Recognition of a bacterial DUF427 domain by a nanobody

The target is a bacterial DUF427 domain-containing protein: MKAIWNNKVIAQSNNTVLVQGNEYFPPDSILKEYFSMTELHTTCPLKGVASYYNINVDGDENLEGAWFYPNPKPGYENISNYVAFWNGIKIEHD

The starting nanobody, numbered sequentially along its chain, is: QVQLVESGGGLVQAEGSLRLSCLVSGDTSNALQEGWYRQAPGKQREFVARIDRYGTLKYADSVRGRFTISKDNSKKTLYLQMGSLQPEDTAVYYCRLDGPDGYWGQGTQVTVSS

The two are predicted to dock like this:
Amino acid sequence: MKAIWNNKVIAQSNNTVLVQGNEYFPPDSILKEYFSMTELHTTCPLKGVASYYNINVDGDENLEGAWFYPNPKPGYENISNYVAFWNGIKIEHD
Amino acid sequence: QVQLVESGGGLVQAEGSLRLSCLVSGDTSNALQEGWYRQAPGKQREFVARIDRYGTLKYADSVRGRFTISKDNSKKTLYLQMGSLQPEDTAVYYCRLDGPDGYWGQGTQVTVSS
Repeated sequence: MKAIWNNKVIAQSNNTVLVQGNEYFPPDSILKEYFSMTELHTTCPLKGVASYYNINVDGDENLEGAWFYPNPKPGYENISNYVAFWNGIKIEHD
Repeated sequence: QVQLVESGGGLVQAEGSLRLSCLVSGDTSNALQEGWYRQAPGKQREFVARIDRYGTLKYADSVRGRFTISKDNSKKTLYLQMGSLQPEDTAVYYCRLDGPDGYWGQGTQVTVSS
């Protein structure tokens, strides 16, 4: 499984978890040089409070293009700190 | 519970105009982006236009200059003004709220005759 922004692989893992239609990547599988923290938080009634990364690949920014749950609600512990993508970030299946 | 209801579709002649509306109800605190997609018969659903949480607009190249997306937060309504319509614009048009939790409307048919 690969996540791609601006023709660059920004995360890659064979150990992603599919939850509610989103592939969640292990936190050690992201290429951290492309990611920066944001102050955006949103609340999902089922999963808890999401935190967001900005993604920057060679100056091409995708604002809030990734989310993760640092403290997910019960039932979702298996995606704690796992990173999911939206906003035009491509997910390629191997 | 979030609901999206599109309206304003119909039959129009080529070079005509239509305005689509999407009425949004429910808790949308997880929505980071609002937009329009369309699906022509036998084709995959494709992006048309969006507004992000910063107010930045984006359009598909095929509709740029002809379509305008806008919203009225007091009416909880997303709009798509479609001008210079062509038969290739014939499709079911869907509104979407996007983010970690995504929502689709049921769609409204737009048919452009020559």

All structures and binding effects described here come from computation, not experiment.

The first mutant has phenylalanine in place of Leu32 in CDR1 and valine in place of Arg53 in CDR2. Leu32 rests against the target's Leu40, Tyr52 and Trp86, while Arg53 touches Leu40 and forms a salt bridge with Glu64. Computed binding falls sharply, and no reliable bound structure emerges. Crowding by the ring or removal of the charge could be responsible. The starting design remains the parent sequence.

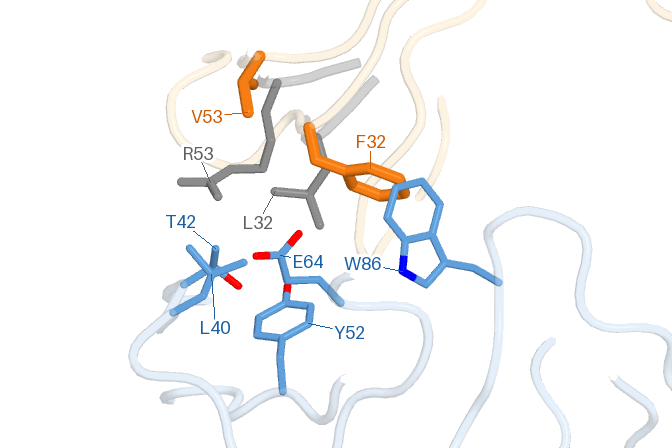
Phe32 and Val53 are overlaid on the parent pose near Leu40, Tyr52, Glu64 and Trp86, with old side chains gray, new ones orange and target residues blue. Here and below, any dashes link polar atoms that lie close in one sampled model; a bond that most other predictions lack is treated as absent in the text.

In CDR3, alanine goes in place of Pro100, which lies against the target's Tyr52 and Trp67. The result is a predicted loss, with the binder's placement uncertain. Alanine probably offers too little surface to these aromatic rings, and the mutation is dropped.

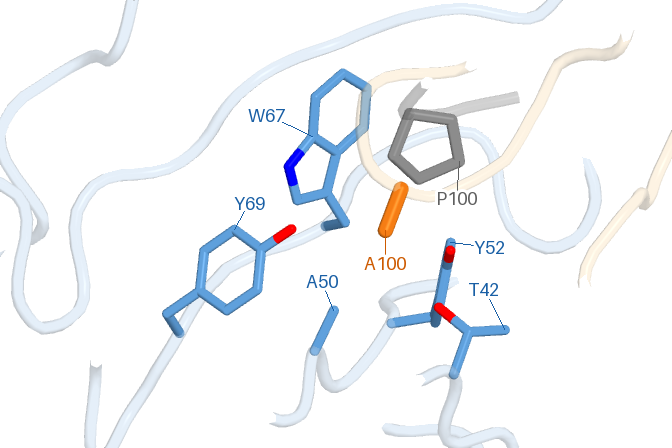
Alanine in place of Pro100 is shown near the target's Tyr52, Trp67 and Tyr69.

Another mutant puts glutamine in place of Pro100, against the same two rings. Computed binding goes up, and this becomes the parent sequence. Gln100 hydrogen-bonds to the target's Tyr52, Trp67 and Tyr69, packs against the last two, and makes a backbone hydrogen bond with Asn22. Elsewhere, the binder's Ser29 gains a hydrogen bond to the backbone of target Thr43, while its Asp101 loses a salt bridge to Lys47. The amide likely suits this site because tyrosine and tryptophan offer polar groups as well as flat surfaces.

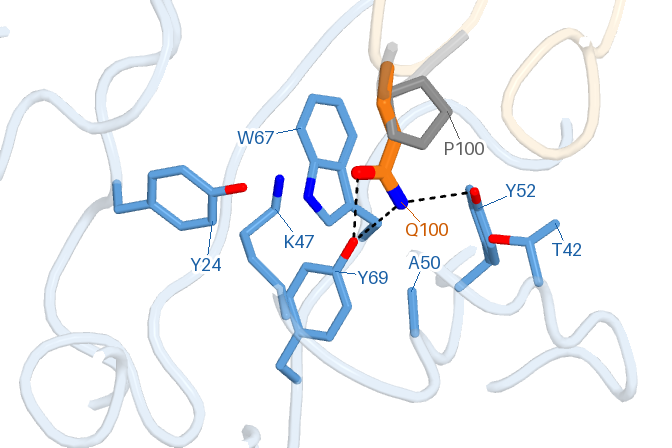
Glutamine in place of Pro100 is shown with the target's Tyr52, Trp67 and Tyr69.

Tryptophan is tried in place of Gln33, a CDR1 residue that leans on the target's Trp86. A large predicted loss follows, without a dependable model of the complex. There may be no room for a second indole beside Trp86, and the parent keeps its glutamine.

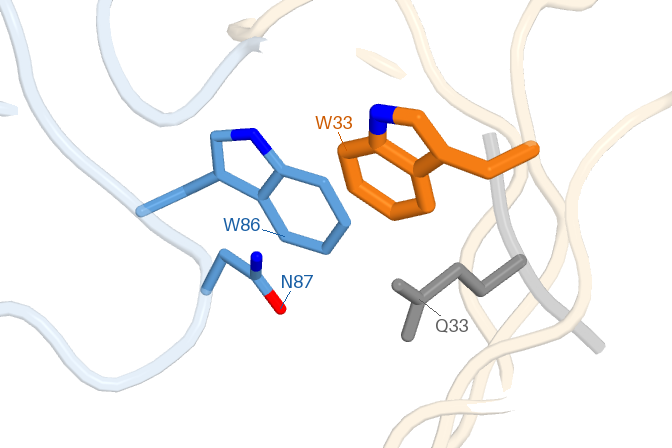
Tryptophan in place of Gln33 is shown beside the target's Trp86 and Asn87.

Methionine in place of Asp27 alters a CDR1 residue that only grazes the target's Pro45. Computed binding goes far down, the pose becomes uncertain, and the mutant is set aside. So faint a contact does not explain the result.

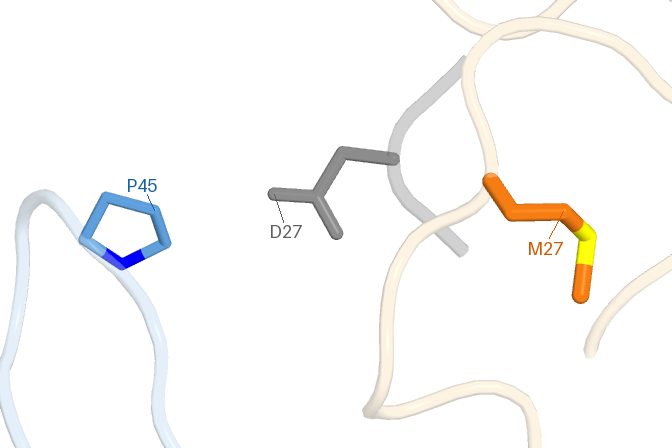
Methionine in place of Asp27 is overlaid on the parent pose near the target's Pro45.

A double mutant has glycine in place of both Asp27, near the target's Pro45, and Leu32, which contacts Leu40, Tyr52 and Trp86. The predicted loss is large, with no convincing bound arrangement, so neither mutation is kept. Removing the leucine side chain could leave a cavity, and two glycines could loosen CDR1, but this mutant cannot separate the effects.

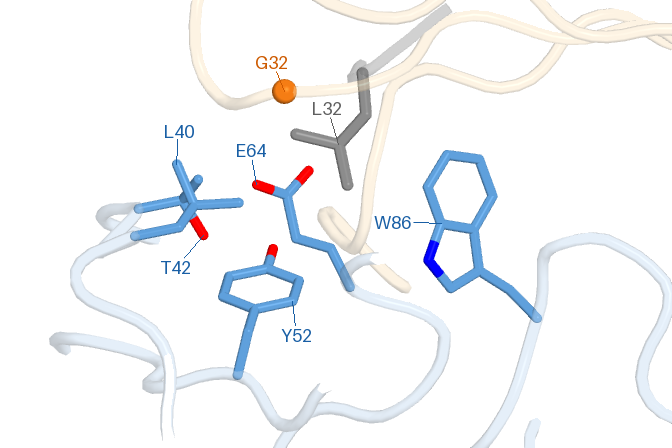
Glycine in place of Leu32 is shown with the target's Leu40, Tyr52 and Trp86.

In CDR2, glutamine is put in place of Tyr54, which lies against the target's Glu64 and hydrogen-bonds to it. Computed binding drops steeply, no pose can be trusted, and the tyrosine stays. Glutamine can also donate a hydrogen bond, but it may lack the reach to engage Glu64 from here.

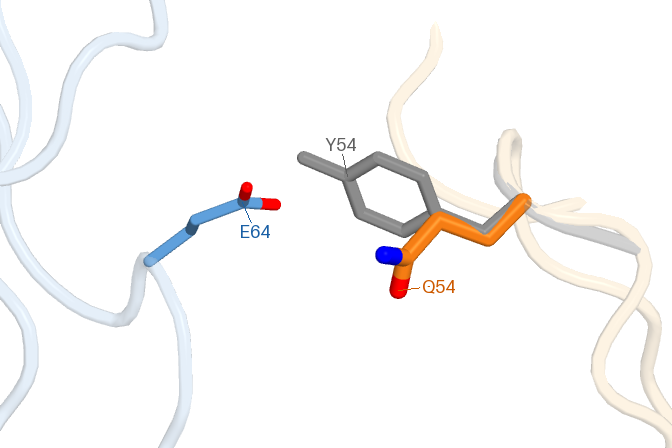
Glutamine in place of Tyr54 is overlaid on the parent pose beside the target's Glu64.

The next mutation is proline in place of Ser29, the CDR1 residue hydrogen-bonded to the backbone of target Thr43. It brings a large predicted loss and an unresolved binding mode, and is discarded. Proline has neither a hydroxyl nor a backbone NH to donate, and its ring may also distort the loop.

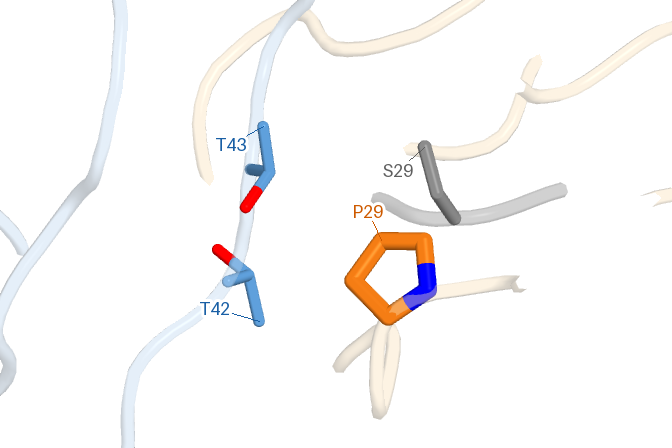
Proline in place of Ser29 is shown near the target's Thr42 and Thr43.

Glycine in place of Asp27, the residue brushing the target's Pro45, is now tested alone. Computed binding goes far down, again without a reliable pose, so this mutation is damaging even with Leu32 intact. Since methionine also fares poorly, the aspartate may contribute through its charge or by shaping CDR1. It is retained.

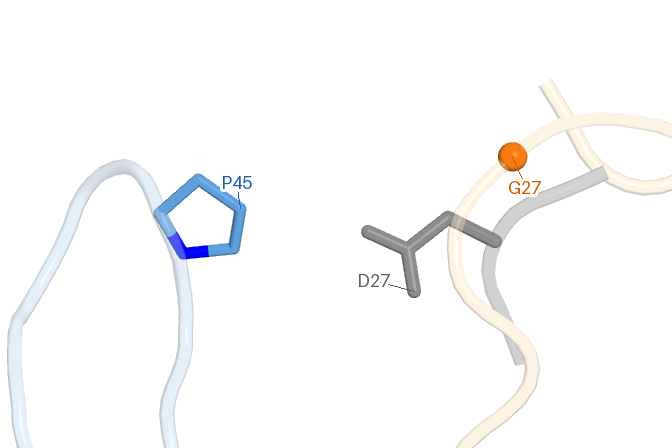
Glycine in place of Asp27 is overlaid on the parent pose near the target's Pro45.

Threonine in place of Leu32 changes the side chain facing the target's Leu40, Tyr52 and Trp86. The predicted loss is severe, leaving the complex poorly defined and the parent unchanged. This single mutation shows that position 32 matters in its own right, probably because a short, polar side chain covers the hydrophobic patch badly.

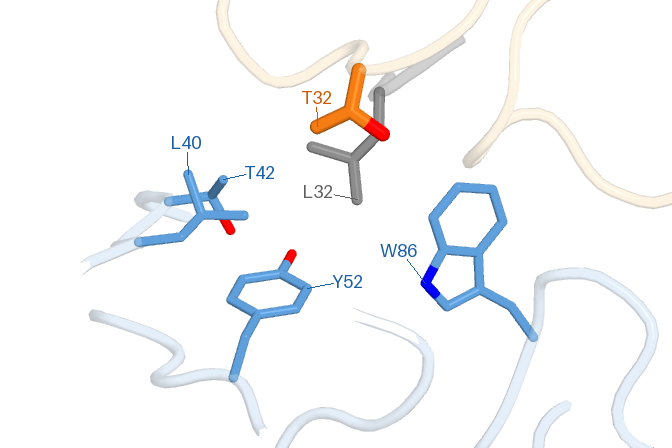
Threonine in place of Leu32 is overlaid on the parent pose among the target's Leu40, Tyr52 and Trp86.

Arginine is introduced in place of Tyr54, the hydrogen-bond partner of the target's Glu64. A predicted gain makes this the new parent sequence. Arg54 forms a salt bridge with Glu64 and packs against Leu63. The order of arginine, then tyrosine, then glutamine suggests that a long donor is needed to reach the carboxylate, and that positive charge helps further.

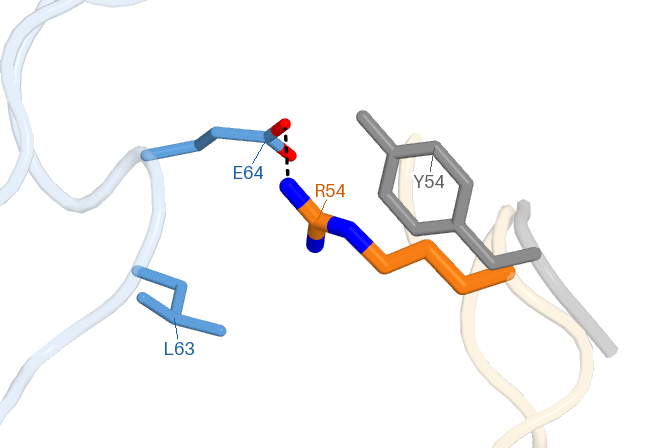
Arginine in place of Tyr54 is shown with the target's Leu63 and Glu64.

Proline returns in place of Gln100, which hydrogen-bonds to the target's Tyr52, Trp67 and Tyr69. Computed binding goes down, so glutamine stays. Proline keeps the backbone bond to Asn22 and rests on Tyr52 and Trp67, but makes no side-chain hydrogen bonds. The binder's Ser29 and Asn30 also lose their bonds to target Thr43 and Thr42, suggesting that position 100 influences how CDR1 sits.

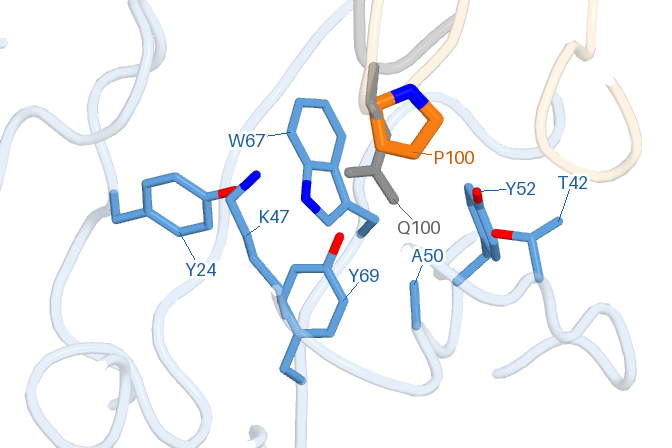
Proline in place of Gln100 is shown with the target's Tyr52, Trp67 and Tyr69.

The following mutant combines valine in place of Asn30, which hydrogen-bonds to the target's Thr42, with serine in place of Gly102, a CDR3 residue with no consistent target contact. Computed binding rises, and both mutations enter the parent sequence. Val30 packs against the target's Cys44, the binder's Asp27 settles onto Pro45, and Ser102 makes no steady contact. Closer nonpolar packing may outweigh the lost hydrogen bond, or serine may stiffen CDR3; neither mutation can be credited alone.

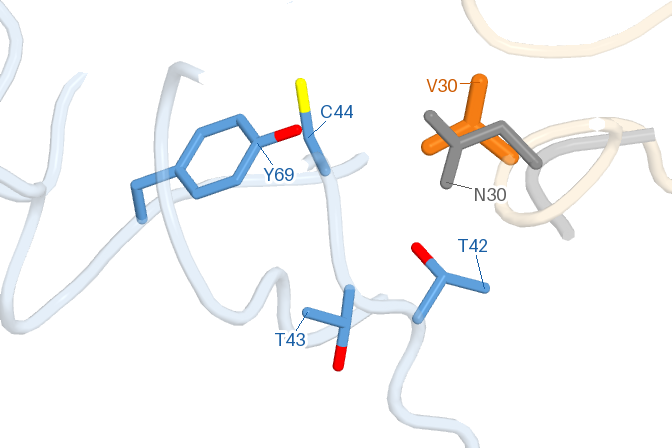
Valine in place of Asn30 is shown near the target's Thr42, Thr43 and Cys44.

Glutamate in place of Gln100 swaps a carboxylate for the amide bonded to the target's Tyr52, Trp67 and Tyr69. The predicted loss is large, and the mutant is rejected. Glu100 keeps its contacts with Asn22 and Tyr69, still packs on Trp67, and adds a hydrogen bond to Tyr24 and a salt bridge to Lys47. However, the hydrogen bonds to Tyr52 and Trp67 disappear, as does the packing of the binder's Asp27 on Pro45. The new salt bridge probably cannot repay the cost of burying a charge among aromatic rings.

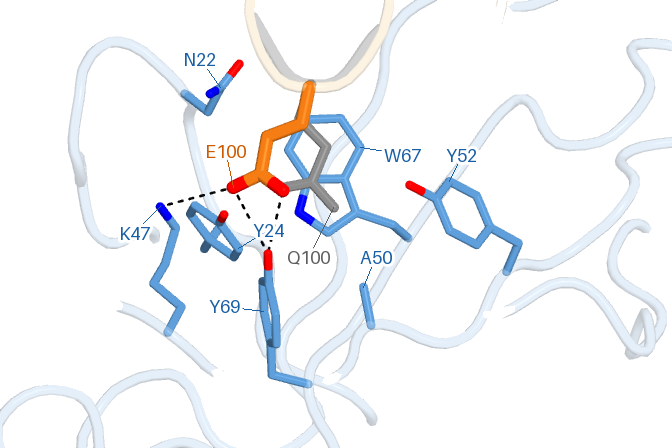
Glutamate in place of Gln100 is shown with the target's Tyr24, Lys47, Tyr52, Trp67 and Tyr69.

Tyrosine is restored in place of Arg54, which is salt-bridged to the target's Glu64. Computed binding declines, and arginine is kept. Tyr54 makes only a hydrogen bond to Glu64, supporting the inference that complementary charge helps here.

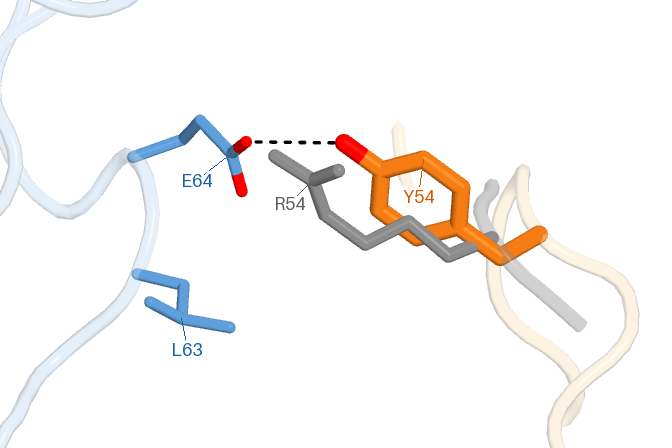
Tyrosine in place of Arg54 is shown with the target's Leu63 and Glu64.

Isoleucine is put in place of Ala31, a CDR1 residue with no lasting target contact. The outcome is a predicted gain, and the mutation is adopted. Ile31 makes no steady contact either, and the binder's Arg53 stops packing against Glu64 while keeping its salt bridge. The contacts do not account for the gain, although an effect on loop shape is possible.

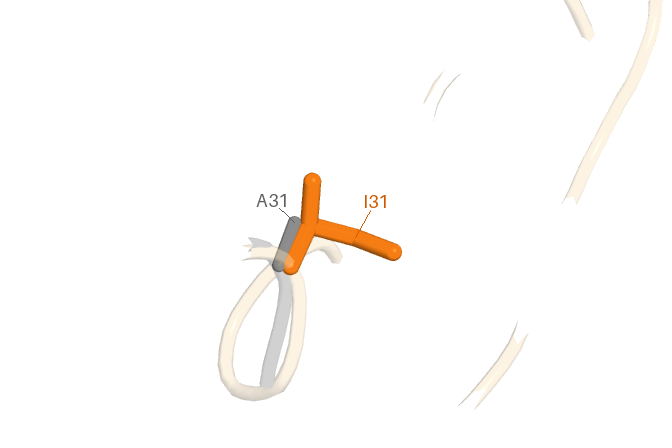
Isoleucine in place of Ala31 is shown, with no target residue close enough to be drawn.

This last mutant is the best overall, with a confidently modelled interface and computed binding far above that of the start. It carries Val30, Ile31, Arg54, Gln100 and Ser102: QVQLVESGGGLVQAEGSLRLSCLVSGDTSVILQEGWYRQAPGKQREFVARIDRRGTLKYADSVRGRFTISKDNSKKTLYLQMGSLQPEDTAVYYCRLDGQDSYWGQGTQVTVSS

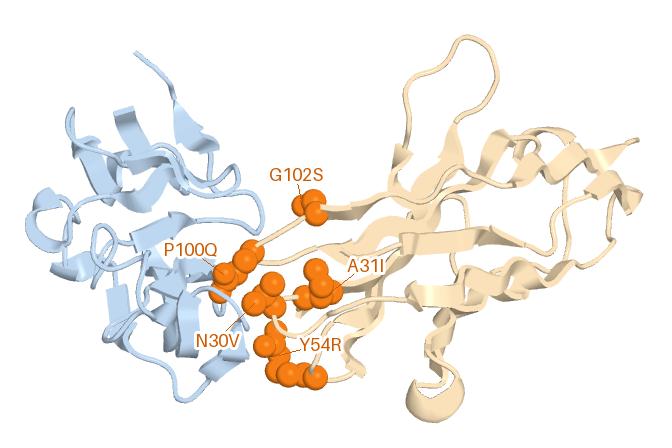
The final complex is shown with the target pale blue, the binder pale orange and the mutated side chains as orange spheres.

The predictions favor a binder that meets three sites on this target. The hydrophobic patch of Leu40, Tyr52 and Trp86 suits leucine at binder position 32, supported by Gln33 and Asp98 against Trp86 and a hydrogen bond from Gln33 to Asn87. The aromatic site of Tyr52, Trp67 and Tyr69 prefers a neutral amide at position 100. Glu64 is best met by positive charge, supplied by arginines at 53 and 54. Along the target's Thr43 to Pro45, the preferred CDR1 has Asp27, a hydrogen-bonding Ser29 and a nonpolar Val30. The valine is supported only together with Ser102, and Ile31 is favored for reasons that remain unclear.

The predictions argue against a small polar residue at 32, a bulky ring at 33, proline at 29, glycine or methionine at 27, and glutamine at 54. At position 100 they disfavor alanine, proline and a negative charge, even one that gains a salt bridge.